Client: My target is the small ribosomal subunit protein bS6 from Bacillota: MVIYPPNLEEEELEAAKEKLKQTVTDNGGKLGEIKEMGKRRLAYEINNLREGIYQVVNFEAENPDVVNELDRVIKIDDRYVRHLIVNMTKDRKE

The starting antibody Fv is: VH: EVQLEQSGAELMKPGASVKISCKATGYTSPFDFIEWIKQRPGHSLEWIGEILPLLGEAYYNEKVKGKVTFTADASSNTAYMQLSSLTSEDSAVYYCARNGGYIEYWGQGTTLTVSS VL: DIELTQSPATLSVTPGDSVSLSCRASQSISRYLHWYQQKSHESPRLLIKYASTLLSGIPSRFSGSGSGTDFTLSINSVETEDFGVYFCQQGYSTPFTFGGGTKLDIK

Computed backbone of the complex, before any changes:
């Protein structure tokens, strides 16, 4: 799950979404279903934001390289407000 | 294939509190929200708020003014809504619904009657 | 809050008629508009997601169109099972909101 700033221009938002997908595929991941969850109030204020655009990206990966690179890329880029990566199998406990 | 089962009808007195449960069965995404929706007789649907069960993070419609509290037990796939300080205005059918990008799966509804 | 205005409030028709139901948003909601049918004593049923995408199992006589602020649900050749109340709902931003409903009645 990834949260984007609510006030990104459309081009910048699409670029941030595309970078996320490219990071998955560049590191040996396979993209699955992508869910657009809409603009929602945050449970608490993050970076002076009270709203965010929520997206859920499903992907498959055989090793932690995709997860580690996603975590790194998202943390250094202010186009991503918050993220959470969940392992849907027994081998991923986060 | 997702099914949502709500707790049964409630008859309550003014000033009391009530807790409505919503149990999901079938496959669900951990990032799906549980929506809570009120429908008074002869009225439209009113969104009360939502909870993300994975994180226990809840957001409430400002119109409910501290009337409601959402909780979730992710291990049992059950969400709860507590209504406090009940009045006749709280008499309605309450739905839970699952949102994975759009609201598709609805519980059967829980009828709450607040009568003196 | 994003207000959704549905019209007409009631529509009386004979089975076999074709109808259109309107939903207007107070600001642009892109295509994040969903349509529900509710029959007496039942939970709402999702018919159309994202303005125009028909859900699996919904008869093809139902269709949706629009984006931005103006949306339409169309029913081609109404059947007796179609009578009930129709709601639009925006999923663009919280608080999510519903229209006041259009009651489809037998004439």
């Amino acid at each position: 799950m990834v949260i984007y700033p609510p006030n990104l221009e459309e081009e910048e938002l699409e670029a941030a979404k595309e970078k996320l997908k490219q990071t998955v595929t560049d590191n040996g991941g396979k993209l699955g279903e992508i869910k657009e969850m809409g603009k929602r109030r945050l449970a608490y204020e993050i970076n002076n934001l009270r709203e965010g655009i929520y997206q859920v990206v499903n992907f498959e990966a055989e090793n932690p390289d995709v997860v580690n690179e996603l975590d790194r890329v998202i943390k250094i880029d202010d186009r991503y407000v918050r993220h959470l990566i969940v392992n849907m199998t027994k081998d991923r406990k986060e | 294939e997702v099914q949502l089962e709500q707790s049964g009808a409630e008859l309550m007195k003014p000033g009391a509190s009530v807790k409505i449960s919503c149990k999901a069965t079938g496959y669900t995404s951990p990032f799906d929200f549980i929506e809570w929706i009120k429908q008074r007789p002869g009225h439209s649907l009113e969104w009360i708020g939502e909870i993300l069960p994975l994180l226990g993070e809840a957001y409430y419609n400002e119109k409910v003014k501290g009337k409601v509290t959402f909780t979730a037990d992710a291990s049992s796939n059950t969400a709860y809504m507590q209504l406090s300080s009940l009045t006749s205005e709280d008499s309605a059918v309450y739905y839970c619904a699952r949102n994975g990008g759009y609201i598709e799966y609805w519980g059967q509804g829980t009828t709450l009657t607040v009568s003196s | 809050d994003i207000e959704l205005t549905q019209s007409p409030a009631t529509l009386s028709v004979t089975p076999g008629d074709s109808v259109s139901l309107s939903c207007r948003a107070s600001q642009s909601i892109s295509r994040y508009l969903h349509w529900y049918q509710q029959k007496s004593h039942e939970s709402p049923r999702l018919l159309i997601k994202y303005a125009s995408t028909l859900l699996s199992g919904i008869p093809s006589r139902f269709s949706g169109s629009g984006s931005g602020t103006d949306f339409t649900l169309s029913i081609n050749s109404v059947e007796t099972e179609d009578f009930g109340v129709y709601f639009c709902q925006q999923g663009y931003s919280t608080p999510f909101t519903f229209g006041g409903g259009t009651k489809l009645d037998i004439k």

Where does it sit?

Consultant: It covers strand residues of the target, namely Met1, Lys35 through Arg41, Tyr54, Val56, Arg82 and Leu84, along with loop residues Leu42 through Tyr44, Val86 and Met88. All structures and outcomes here are predictions, with no experimental measurements behind them. Numbering is sequential along each chain rather than by an antibody scheme. Antibody residues carry VH or VL, and the others belong to the target.

Client: What happens with VH L55G? That CDR-H2 leucine rests against Leu84.

Consultant: It comes out behind in the prediction. Glycine makes no lasting contact, and VH Leu52 loses Met1, although VH Tyr59 picks up Leu42 and Ala43. Removing the side chain probably uncovers part of a hydrophobic patch. The starting Fv remains the working design.

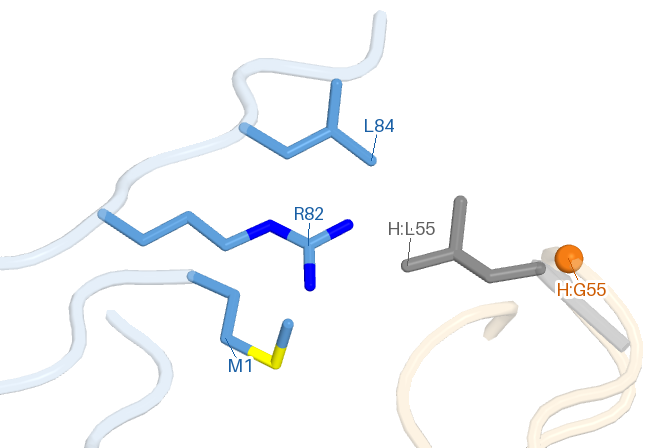
VH L55G is shown near Met1, Arg82 and Leu84, with the old side chain gray, the new residue orange and target residues blue. These views use one predicted model apiece and draw its polar contacts as dashes; the discussion ignores those that don't recur across predictions.

Client: And VL S93K, where the CDR-L3 serine lies against Lys39?

Consultant: The prediction is about level, so the serine stays. Lysine also lies against Lys39, and both side chains may be flexible enough to keep their positive charges apart.

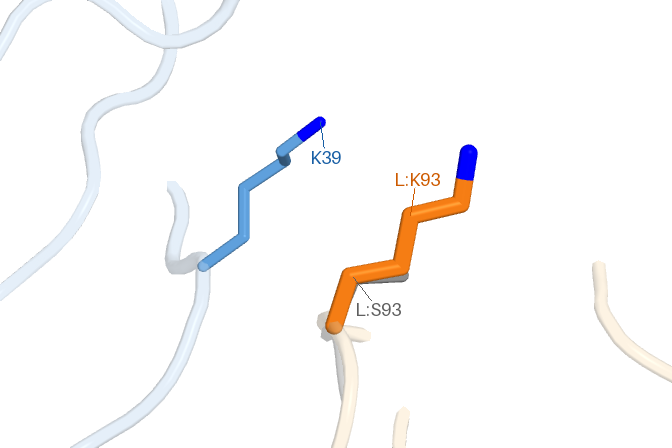
VL S93K is shown beside target Lys39.

Client: VH Phe33 in CDR-H1 touches Met37, Arg40 and Tyr54. How does VH F33W fare?

Consultant: It is predicted to be harmful. Tryptophan keeps Arg40 and Tyr54 but loses Met37. Elsewhere, VH Leu52 leaves Met1, VH Leu55 leaves Leu84, and VL Thr94 loses its hydrogen bond to the Arg41 backbone. Such scattered losses suggest that the larger ring pushes the surfaces out of register.

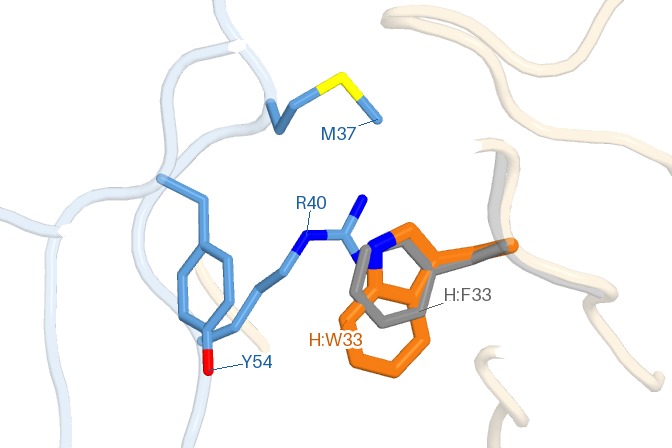
VH F33W is shown with target Met37, Arg40 and Tyr54.

Client: What about VH Y27I? This CDR-H1 tyrosine only grazes Met88.

Consultant: That mutation is predicted to be harmless, but brings no gain and is not kept. Isoleucine has no stable contact with the target, so the tyrosine's glancing touch probably contributes little.

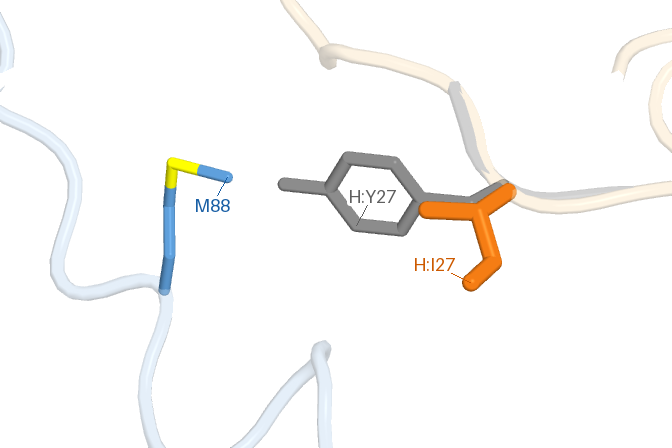
VH Y27I is shown near target Met88.

Client: What does VH F33L do, replacing the ring that meets Met37, Arg40 and Tyr54?

Consultant: The variant falls behind the working design in the prediction. Its placement on the target is too uncertain to describe any contacts, so the cause stays open.

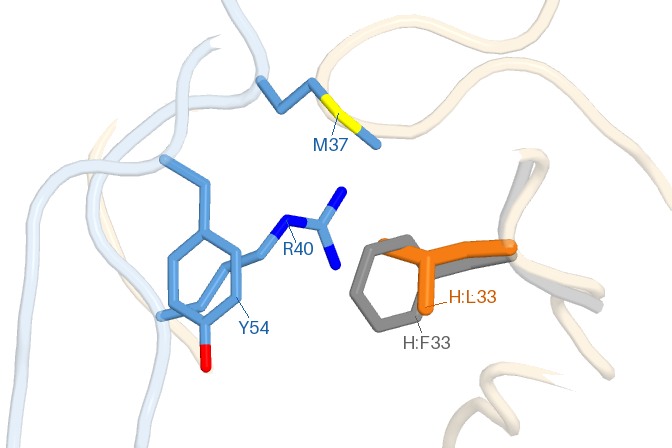
VH F33L is shown with target Met37, Arg40 and Tyr54.

Client: VL Phe96 in CDR-L3 sits against Arg40. What comes of VL F96W?

Consultant: It comes out ahead in the prediction and joins the working design. Tryptophan still sits against Arg40, while VL Thr94 loses its hydrogen bond to the Arg41 backbone. The broader, electron-rich indole may be a better partner for arginine's flat, positive end, enough to outweigh that loss.

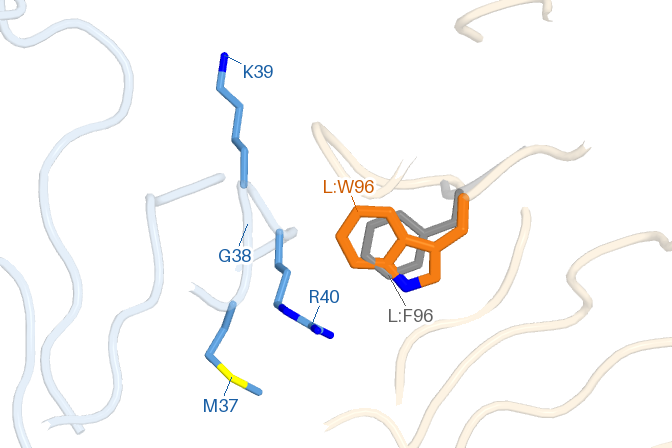
VL F96W is shown with target Met37, Gly38, Lys39 and Arg40.

Client: And VH G56N, at a CDR-H2 glycine with no regular target contact?

Consultant: The prediction hardly moves, and glycine stays. Asparagine finds no partner on the target either. A hydrogen bond that the working design makes from VL Tyr50 to the Glu36 backbone disappears, apparently at little cost.

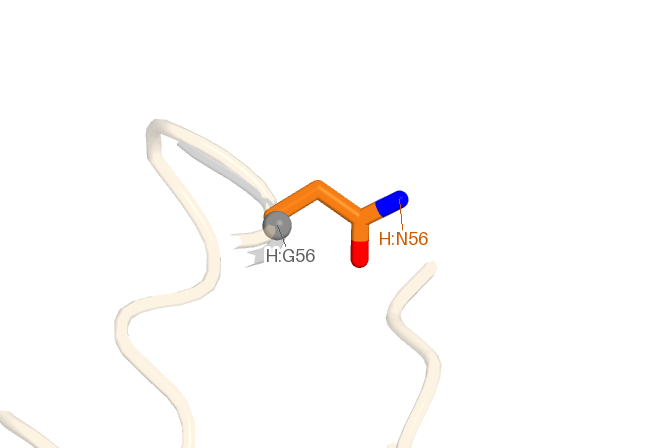
VH G56N is shown with no target residue close enough to draw.

Client: VH Leu52 in CDR-H2 leans on Met1. How does VH L52P turn out?

Consultant: Proline is predicted to be harmful. It loses Met1, VH Asp32 loses its salt bridge to Lys35, and VH Glu57 loses both Ala43 and its salt bridge to Arg82. A new hydrogen bond from VH Asn99 to Arg40 and contact between VL Tyr32 and Glu36 do not compensate. Proline's constrained backbone likely reshapes the loop and shifts the whole fit.

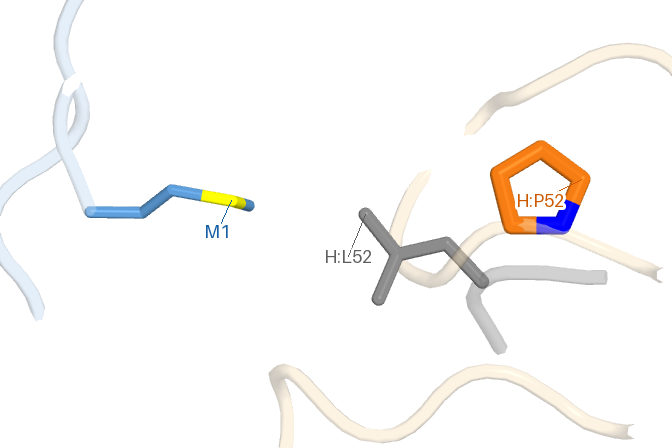
VH L52P is shown beside target Met1.

Client: What about VH N99E? The CDR-H3 asparagine just brushes Met37 and Arg40.

Consultant: This variant comes out behind in the prediction. Glutamate does form a salt bridge with Arg40, so the contacts alone do not explain the result. Its long side chain may have to adopt a strained shape to fit.

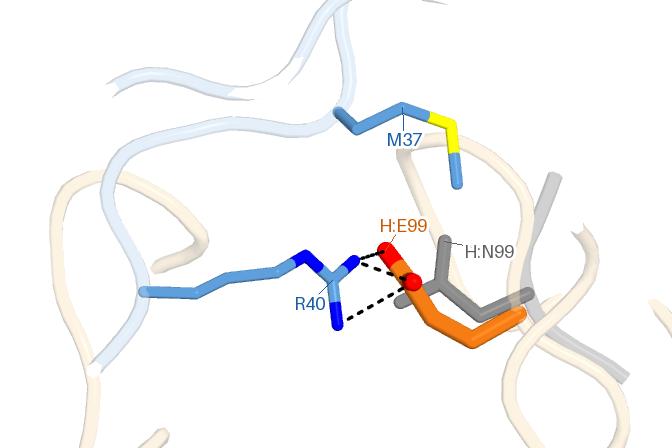
VH N99E is shown with target Met37 and Arg40.

Client: With VL Trp96 now present, what does VH F33L do? The phenylalanine still touches Met37, Arg40 and Tyr54.

Consultant: Again it is predicted to be harmful. Leucine reaches only Arg40, and the VL Tyr50 bond to Glu36 is lost. Since tryptophan also falls behind, this spot seems to suit a flat ring of phenylalanine's size.

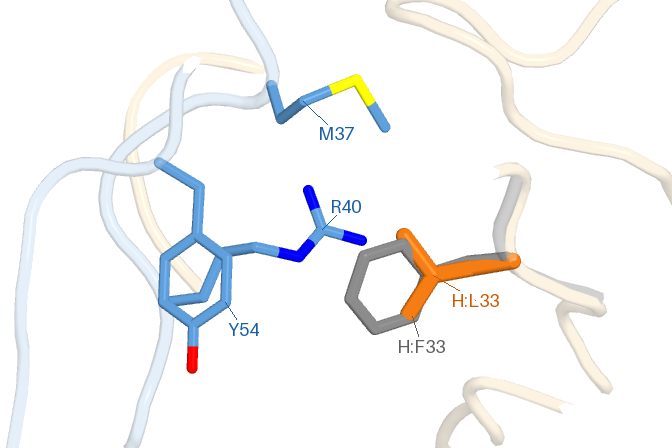
VH F33L is shown among target Met37, Arg40 and Tyr54.

Client: VH Phe31 in CDR-H1 nestles among Met1, Val56, Leu84 and Val86. What about VH F31Y?

Consultant: Tyrosine comes out behind in the prediction. It gains a hydrogen bond to the Val86 backbone and keeps the other contacts, except Leu84. Accommodating a polar hydroxyl in this hydrophobic patch probably costs more than the bond returns.

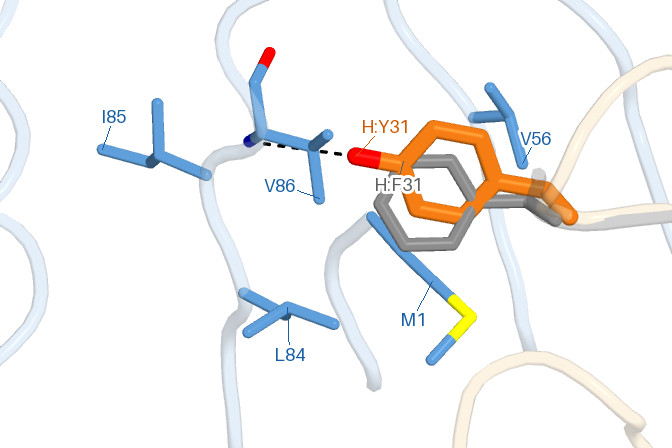
VH F31Y is shown with target Met1, Val56, Leu84, Ile85 and Val86.

Client: And VL Y32M, where the CDR-L1 tyrosine skims Glu36?

Consultant: It is level in the prediction and is not carried forward. Methionine makes only faint contact with Glu36 and Gly38, which suggests a peripheral position. A salt bridge appears between VH Glu62 and Arg41 without evident benefit.

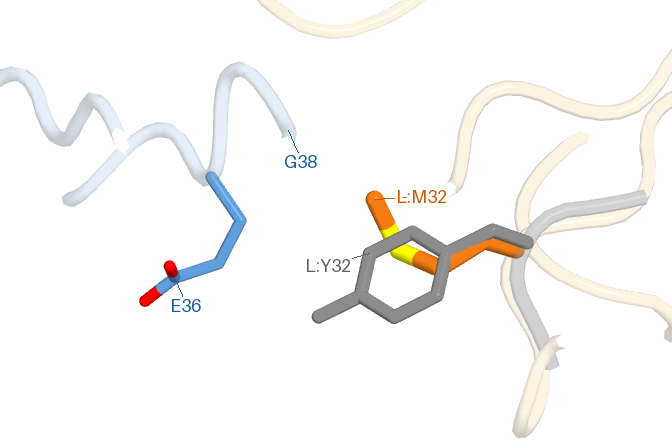
VL Y32M is shown near target Glu36 and Gly38.

Client: What does VL S93T do to the serine lying against Lys39?

Consultant: Threonine is predicted to be harmless, and the working design is unchanged. It keeps that contact and adds a hydrogen bond to the Lys39 backbone. With serine, lysine and threonine all comparable, side-chain identity seems to matter little here.

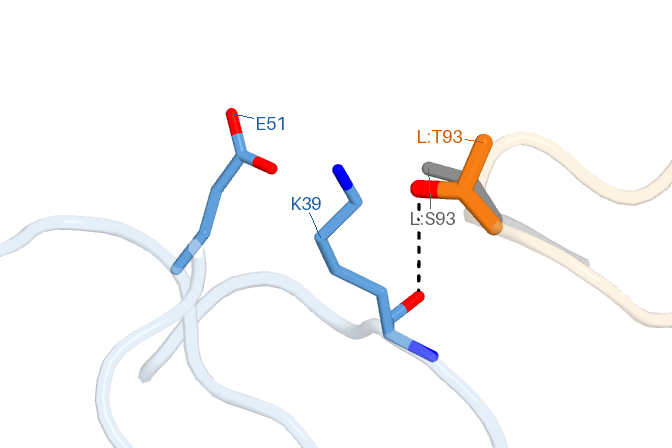
VL S93T is shown with target Lys39 and Glu51.

Client: VL Thr94 touches Arg40, and its backbone hydrogen-bonds to that of Lys39. How does VL T94S compare?

Consultant: The two are about even in the prediction, so threonine stays. Serine keeps the backbone bond but gives up Arg40, and the VL Tyr50 bond to Glu36 goes too. The main chain probably does the useful work at this position.

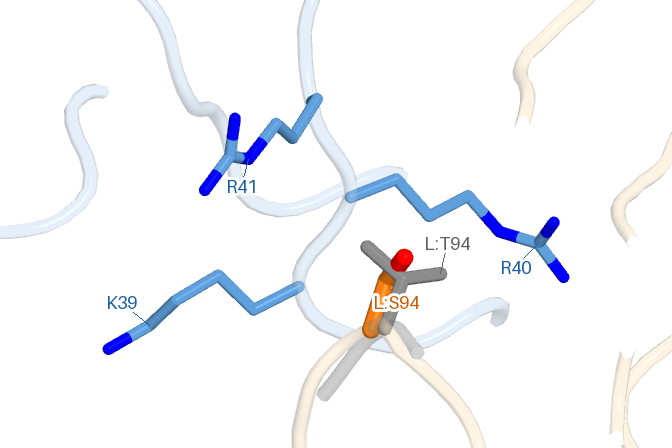
VL T94S is shown with target Lys39, Arg40 and Arg41.

Client: VL Tyr92 also pairs backbone to backbone with Lys39. What about VL Y92M?

Consultant: It is predicted to be neutral and is not adopted. Methionine preserves the pairing, though VL Tyr50 again loses Glu36. A main-chain bond needs no aromatic ring, which likely explains the tolerance.

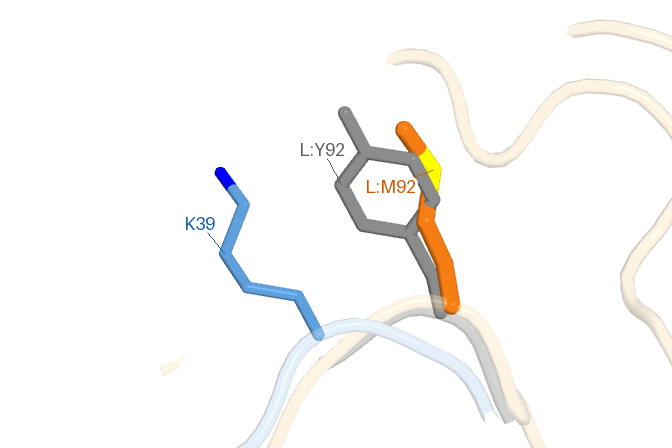
VL Y92M is shown beside target Lys39.

Client: How does VH N99D fare, at the asparagine that lightly touches Met37 and Arg40?

Consultant: It is predicted to be helpful and enters the working design. Aspartate forms a salt bridge with Arg40, which also pairs with VH Glu35 and VH Glu50. Glutamate at this position bridges to the same arginine yet falls behind, so length is the likely difference: aspartate adds the charge while keeping asparagine's size.

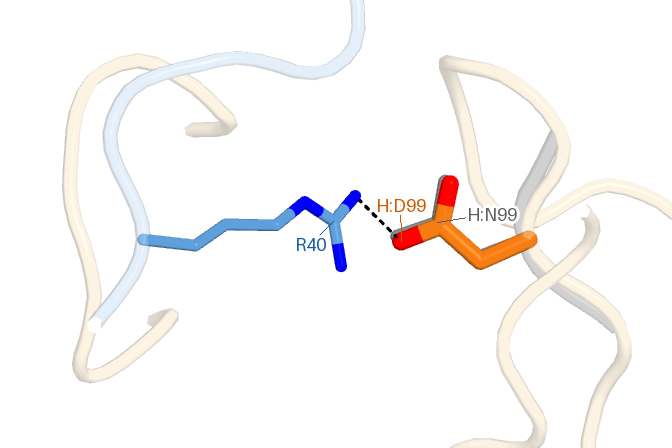
VH N99D is shown beside target Arg40.

Client: VH Pro30 in CDR-H1 rests on Met88. What happens with VH P30G?

Consultant: Little changes in the prediction, and proline is retained. Glycine scarcely reaches Met88, suggesting that this edge of the site carries little weight.

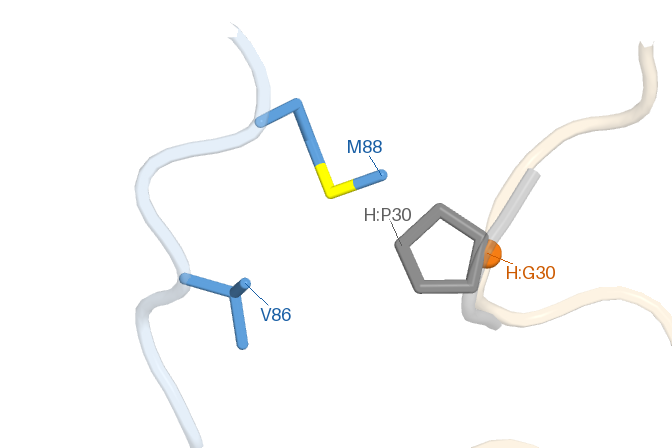
VH P30G is shown near target Val86 and Met88.

Client: And VH Y59F? In the working design, that CDR-H2 tyrosine lies along Arg41, Leu42 and Ala43.

Consultant: Phenylalanine comes out ahead in the prediction and is kept. It touches the same residues, so the contacts offer no direct explanation. Possibly the tyrosine's hydroxyl is partly shielded from water without a good partner, and removing it lifts that penalty.

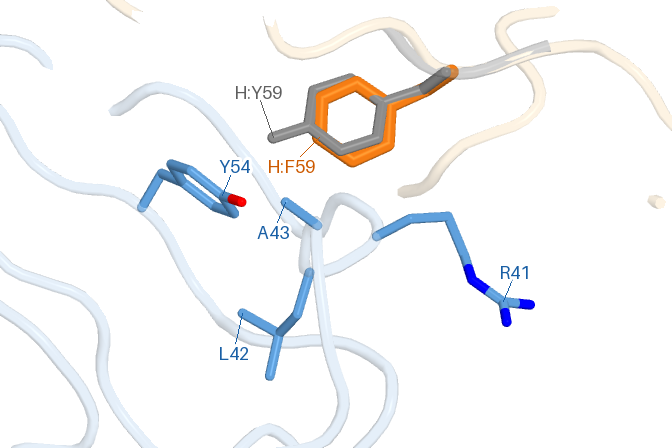
VH Y59F is shown with target Arg41, Leu42, Ala43 and Tyr54.

Client: Which design is best overall?

Consultant: The one carrying VL F96W + VH N99D + VH Y59F. It comes out far ahead of the start in the prediction, and its interface is modelled with confidence. Its sequence is: VH: EVQLEQSGAELMKPGASVKISCKATGYTSPFDFIEWIKQRPGHSLEWIGEILPLLGEAFYNEKVKGKVTFTADASSNTAYMQLSSLTSEDSAVYYCARDGGYIEYWGQGTTLTVSS VL: DIELTQSPATLSVTPGDSVSLSCRASQSISRYLHWYQQKSHESPRLLIKYASTLLSGIPSRFSGSGSGTDFTLSINSVETEDFGVYFCQQGYSTPWTFGGGTKLDIK

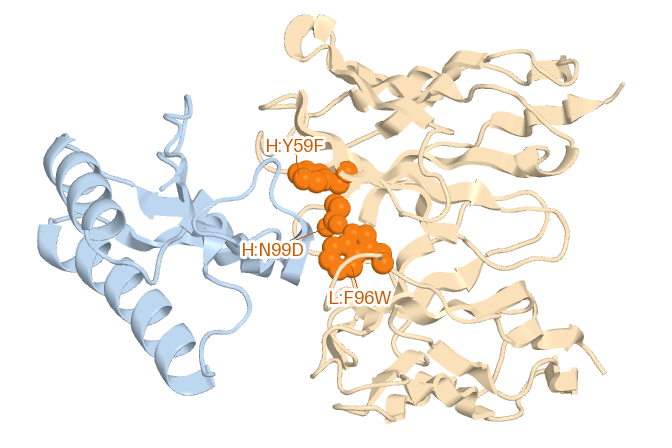
The whole final complex is shown with the target pale blue, the binder pale orange and the side chains that differ from the start as orange spheres.

Client: So what does this target want from a binder?

Consultant: The predictions favor surrounding Arg40 with acids and aromatic rings. VH Glu35, VH Glu50 and the short VH Asp99 supply the charge, while VL Trp96 and VH Phe33 supply the rings, the latter also reaching Met37 and Tyr54. The patch around Met1, Val56, Leu84 and Val86 suits nonpolar cover from VH Phe31, VH Leu52 and VH Leu55, and the stretch from Arg41 to Ala43 suits the plain ring of VH Phe59.

VL positions 92 to 94 meet Lys39 largely through backbone pairing and tolerate the substitutions tried, as do the outlying VH positions 27, 30 and 56 and VL position 32. VH Asp32 and VH Glu57 pair with Lys35 and Arg82, though no variant isolates their worth, or that of VH Glu35 and VH Glu50.

The predictions argue against a larger or smaller residue in place of VH Phe33, a hydroxyl on VH Phe31, proline for VH Leu52, glycine for VH Leu55, and the longer acid at VH position 99. A new hydrogen bond or salt bridge is not enough by itself for a predicted gain, and the side chain that makes it apparently has to fit as well.